# Minibinder variants against a Macro domain-containing protein

Target, a Macro domain-containing protein: MNKITGDLIALAQAGEFDVIIHGCNCFCTMGAGIAKIIKKEFPEAYHADLNTISGDKEKLGRYSEANIIRDDCNFIILNAYTQFNWRGQGIKAAYHANRNVFKRVKQNFPTAKIAYPMIGAGLAKGDWNMIATIIDEELGDLDHRLVVLPTP

Starting binder: MRNLSRSQRRRAARRERLSPTIFRLQQVLRPLQRARRAARGRDPVVNAQIKSLIATLDALVAAI

All structures and binding outcomes here are computed predictions, with no affinity measurements behind them.

## Step 1: Gln26 to Ser

Changing binder Gln26 to Ser, in helix 1, scores far below the starting design, which remains the baseline. Gln26 hydrogen-bonds to target Asn67, Asn74 and the Phe75 backbone, and rests against Ile69. The variant cannot be placed reliably, probably because serine is too short to reach these partners.

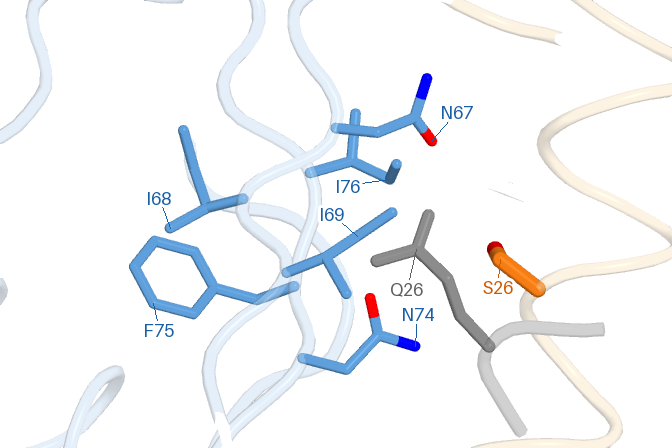
Gln26 to Ser, with the old side chain gray, the new one orange, and target residues including Asn67, Ile69 and Asn74 blue. In every panel, a dashed line is a polar contact in that particular model; the text counts only contacts that most of the models share.

## Step 2: Leu4 to Arg

With Leu4 changed to Arg in its N-terminal loop, the binder is predicted to bind more weakly. Leucine lies against target Ile53, whereas arginine finds no lasting partner. Salt bridges form elsewhere, but binder Gln26 loses touch with target Asn67 and Ile69.

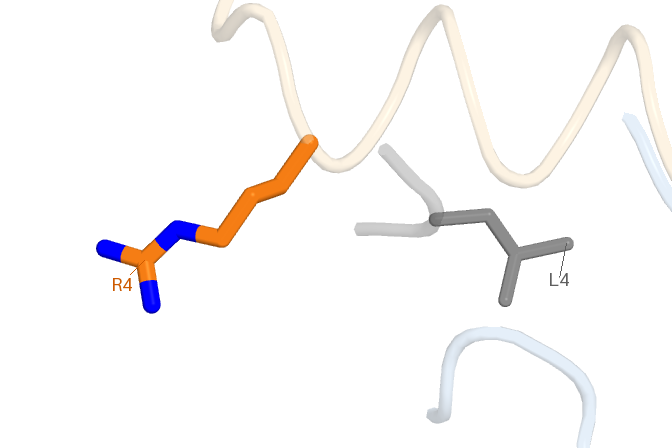
Leu4 to Arg, with the old binder overlaid on the new pose.

## Step 3: Arg30 to His

Arg30 to His, in helix 1, is predicted to be very damaging. Arginine forms a salt bridge with target Asp18 and hydrogen-bonds to the backbone of Gly15, Phe17 and Asn74. Histidine is shorter and mostly uncharged, which may explain why no dependable binding mode emerges.

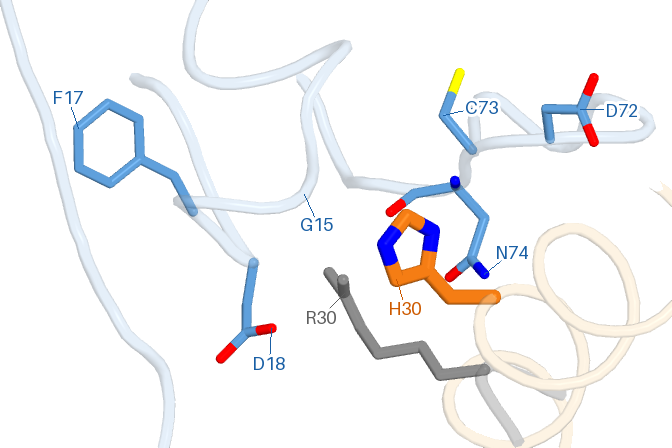
Arg30 to His, overlaid on the earlier pose, near target Gly15, Phe17, Asp18 and Asn74.

## Step 4: Asp58 to Glu

Asp58 to Glu, in helix 2, scores below the baseline. Both side chains touch target Ile69, and glutamate avoids aspartate's close approach to the like-charged target Glu44. However, the binder shifts and its Gln26 loses contacts with target Asn67, Ile69 and Asn74, a plausible cost.

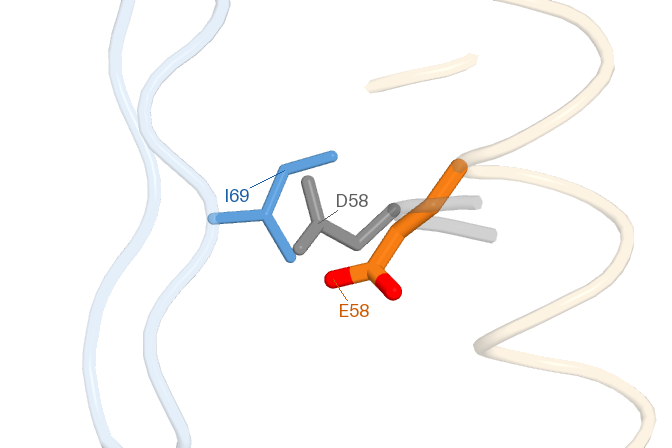
Asp58 to Glu beside target Ile69.

## Step 5: Leu29 to His and Ile54 to Arg

Together, Leu29 to His in helix 1 and Ile54 to Arg in helix 2 score far below the baseline. Leu29 grazes target Ile69 and Asn74, while Ile54 leans on target Asp71. The variant has no reliable placement. Polar groups may disrupt this packing, but neither change can be blamed individually.

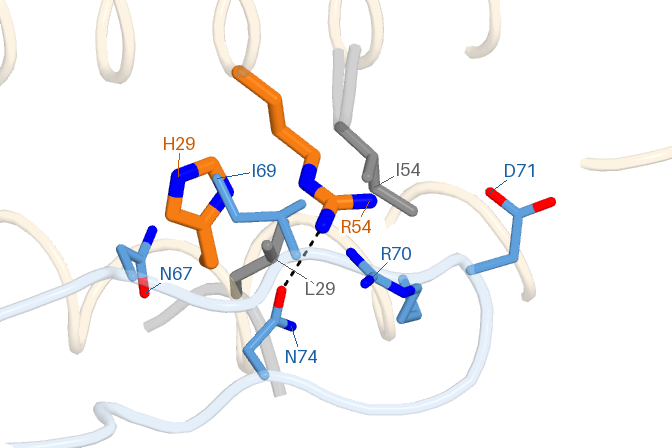
Leu29 to His and Ile54 to Arg near target Ile69, Asp71 and Asn74.

## Step 6: Leu4 to Ile and Asp58 to Ser

The variant combining Leu4 to Ile with Asp58 to Ser is predicted to bind worse. Position 4 leaves target Ile53, the small serine only brushes target Ile69, and the binder moves. Binder Gln26 again loses its hydrogen bond to target Asn67; either change could be responsible.

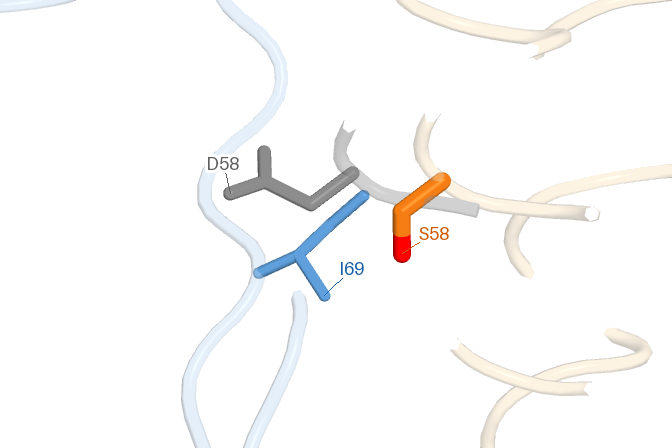
Asp58 to Ser beside target Ile69.

## Step 7: Gln26 to Asn and Gln33 to Arg

Pairing Gln26 to Asn with Gln33 to Arg, both in helix 1, is predicted to be severely damaging. Gln33 hydrogen-bonds to target Asn74 and the backbone of Arg70 and Cys73. Shortening one amide and replacing the other may disturb both hydrogen-bond networks, though the modelled complex is too uncertain to tell.

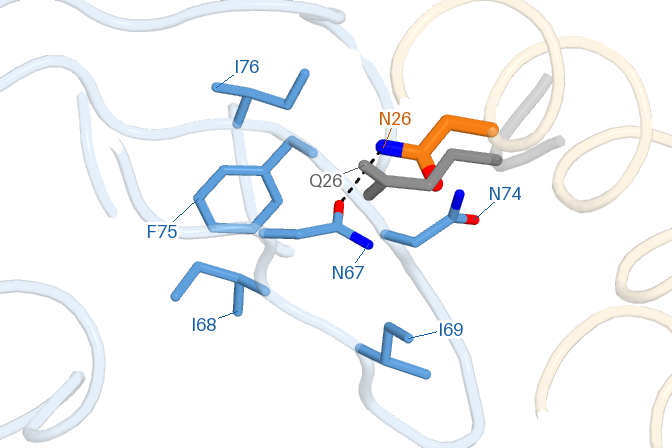
Gln26 to Asn near target Asn67, Asn74 and Phe75.

## Step 8: Arg15 to Glu and Phe23 to Trp

With Arg15 to Glu and Phe23 to Trp in helix 1, the binder is predicted to bind far more weakly. Arg15 has no stable partner, while Phe23 nestles among target Asp18, Ile76, Phe109 and Ala112. No convincing complex forms. Tryptophan may be too bulky, but the charge reversal could also contribute.

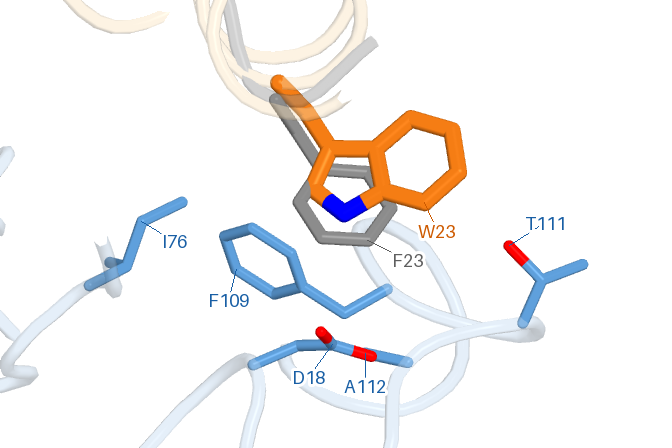
Phe23 to Trp, overlaid on the earlier pose, near target Asp18, Ile76, Phe109 and Ala112.

## Step 9: Arg30 to Lys

Arg30 to Lys is predicted to be advantageous and joins the baseline. Lysine keeps the salt bridge to target Asp18 and the bond to the Asn74 backbone, giving up those to Gly15 and Phe17. Alongside the histidine result, this suggests a need for a long, positive side chain, although the contacts do not explain lysine's edge.

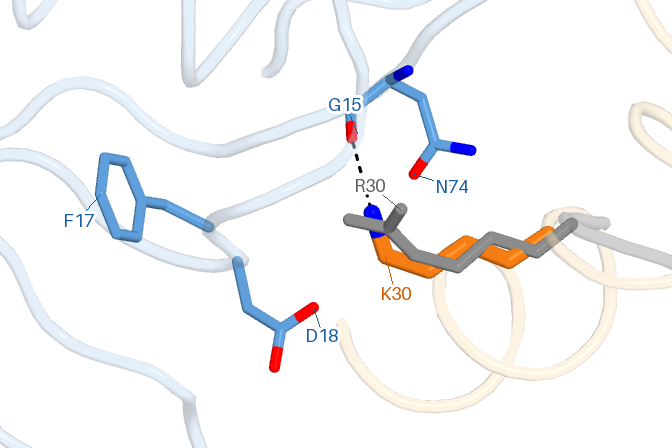
Arg30 to Lys near target Gly15, Phe17, Asp18 and Asn74.

## Step 10: Ser19 to Arg

With Ser19 changed to Arg in helix 1, the binder is predicted to bind more tightly and becomes the baseline. Serine's hydrogen bond to target Glu65 gives way to a salt bridge. Arginine also hydrogen-bonds to target Asn108 and lies against Asn108 and Phe109, so both charge and reach probably help.

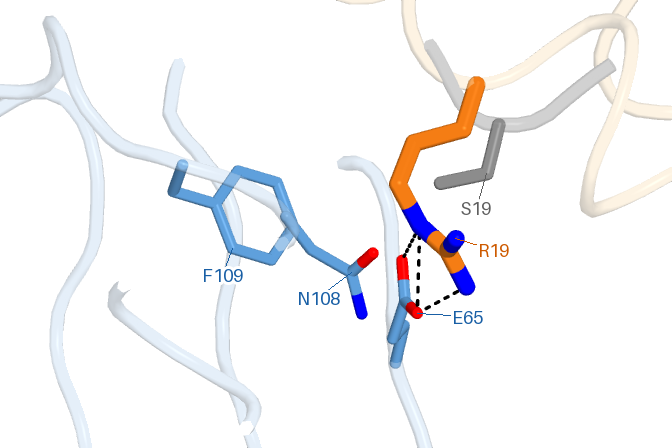
Ser19 to Arg near target Glu65, Asn108 and Phe109.

## Step 11: Arg6 to Pro

Arg6 to Pro is predicted to be tolerated, scoring about level with the baseline, and is not kept. Neither residue engages the target consistently. Proline usually disrupts helices, but probably does little harm this near the start of helix 1.

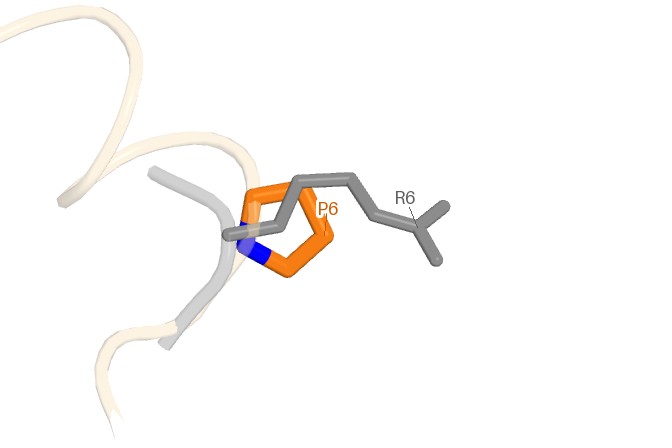
Arg6 to Pro on the binder.

## Step 12: Asp58 to Met

Asp58 to Met scores about the same as the baseline and is not carried forward. Aspartate now only skims target Ile69. Methionine makes fuller, nonpolar contact with it, to no evident benefit.

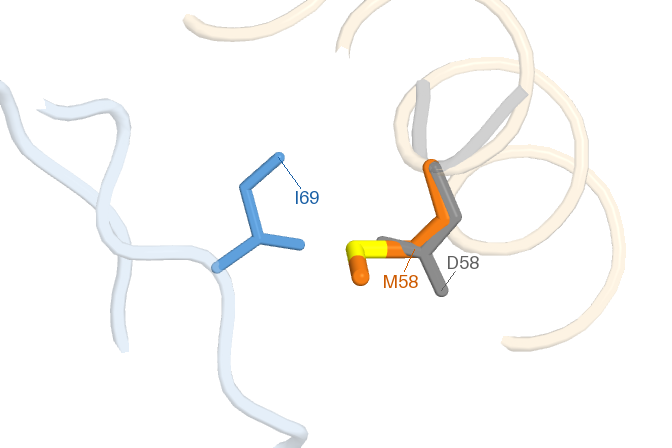
Asp58 to Met beside target Ile69.

## Step 13: Pro31 to Ala and Ala63 to Gln

Pro31 to Ala in helix 1, together with Ala63 to Gln in helix 2, scores above the baseline, and both are kept. Neither position holds a target contact before or after. Elsewhere, binder Gln26 regains target Ile69, and binder Arg36 switches its salt bridge from target Asp72 to Asp71. Removing a mid-helix proline may steady the binding helix, but that change is not tested alone.

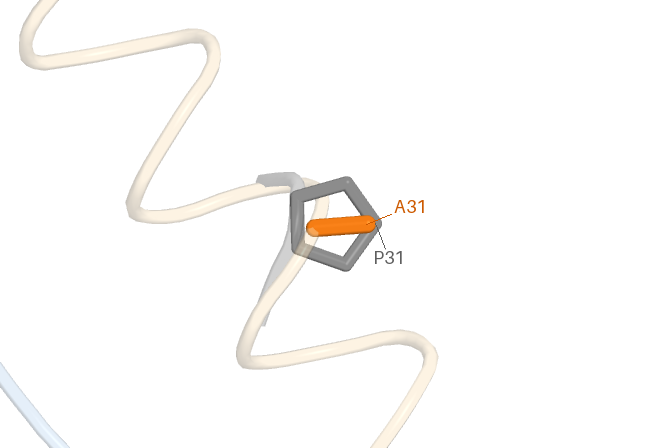
Pro31 to Ala on the binder.

## Step 14: Arg36 to Met

Arg36 to Met, in helix 1, scores far below the baseline. Arginine holds target Asp71 through a salt bridge, packing and a hydrogen bond to its backbone. Methionine makes no lasting contact and the binder shifts, suggesting that the positive side chain anchors it to this acidic loop.

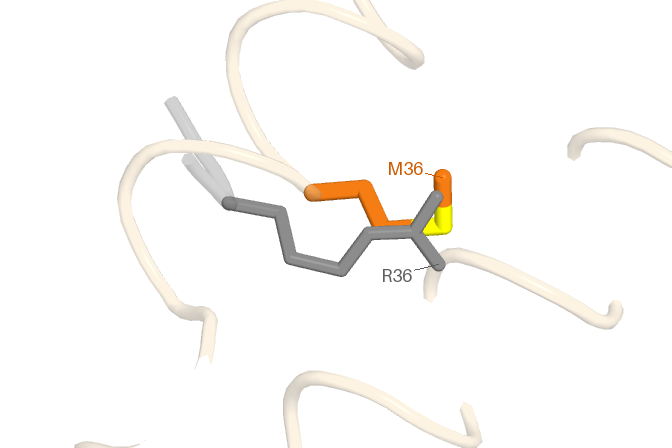
Arg36 to Met, with the old binder overlaid on the new pose.

## Step 15: Met1 to His and Gln27 to Thr

Met1 to His at the N-terminus and Gln27 to Thr in helix 1 leave predicted binding about unchanged, so the baseline stays. Position 1 trades target Lys59 for Arg62, while position 27 loses only glancing contact with target Asp18 and Thr111. Both appear peripheral.

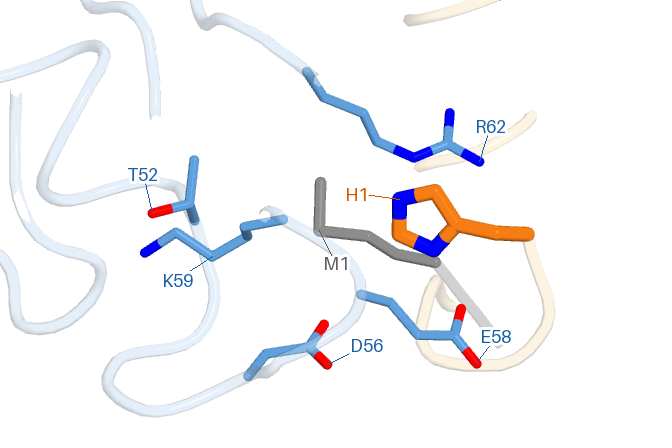
Met1 to His near target Asp56, Lys59 and Arg62.

## Step 16: Leu57 to Phe

With Leu57 changed to Phe in helix 2, the binder is predicted to bind much worse. Both side chains sit against target Ile69, but binder Gln26 loses its own contact there and its hydrogen bonds to target Asn74. The larger ring may crowd the glutamine out of position.

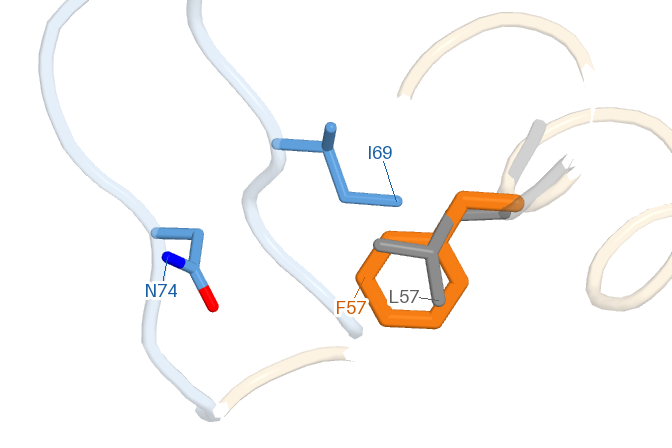
Leu57 to Phe near target Ile69 and Asn74.

## Step 17: Gln33 to Leu

Gln33 to Leu scores below the baseline. Leucine preserves packing against target Asp72 and Cys73, but cannot reproduce glutamine's hydrogen bonds to Asn74 and the backbone of Arg70 and Asp71. This loop seems to favor a polar partner over packing alone.

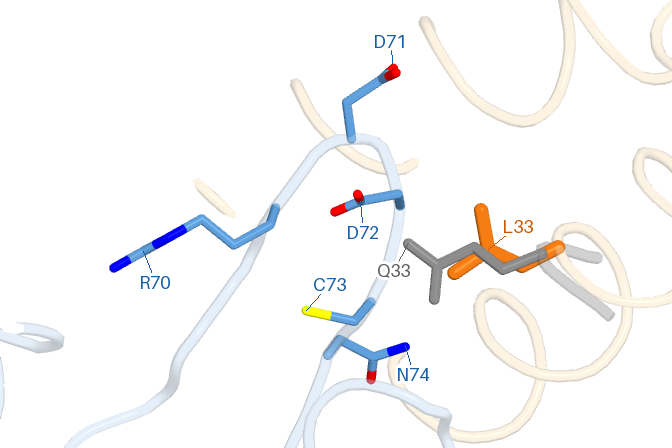
Gln33 to Leu near target Arg70, Asp71, Asp72, Cys73 and Asn74.

## Final design

The best design, from step 13, carries Ser19 to Arg, Arg30 to Lys, Pro31 to Ala and Ala63 to Gln. It scores far above the start, and its interface is modelled with confidence.

Final binder: MRNLSRSQRRRAARRERLRPTIFRLQQVLKALQRARRAARGRDPVVNAQIKSLIATLDALVAQI

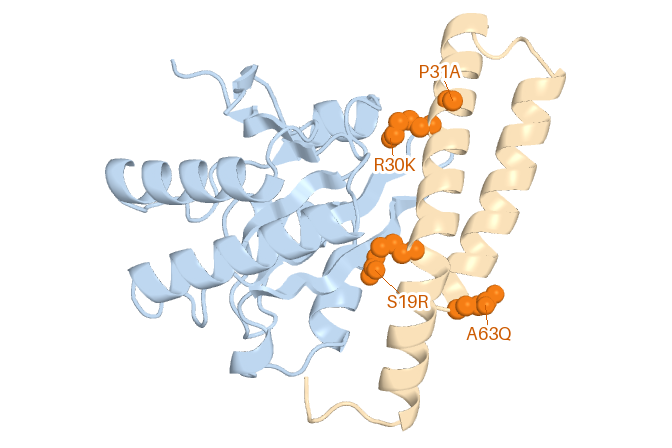
The final complex, with the target pale blue, the binder pale orange and side chains that differ from the start as orange spheres.

## What this target wants from a binder

The predictions favor a helix that presents long, positive side chains to the target's acidic residues: binder Arg19 to Glu65, Lys30 to Asp18 and Arg36 to Asp71. Between them, they favor glutamines at binder positions 26 and 33, which hydrogen-bond to target Asn74 and the nearby backbone. Nonpolar packing completes the interface, with binder Phe23 against target Phe109 and Ala112, and binder Ile54 and Leu57 over target Ile69. Positions 23 and 54 are tested only in paired changes, so their preferences are less certain.

The predictions argue against shortening binder Gln26, making position 33 nonpolar, removing the charge at 30 or 36, or putting a bulky ring at 57. Replacing Leu4 or Asp58 brings no predicted gain in the variants tried, and proline is probably best kept out of the middle of helix 1.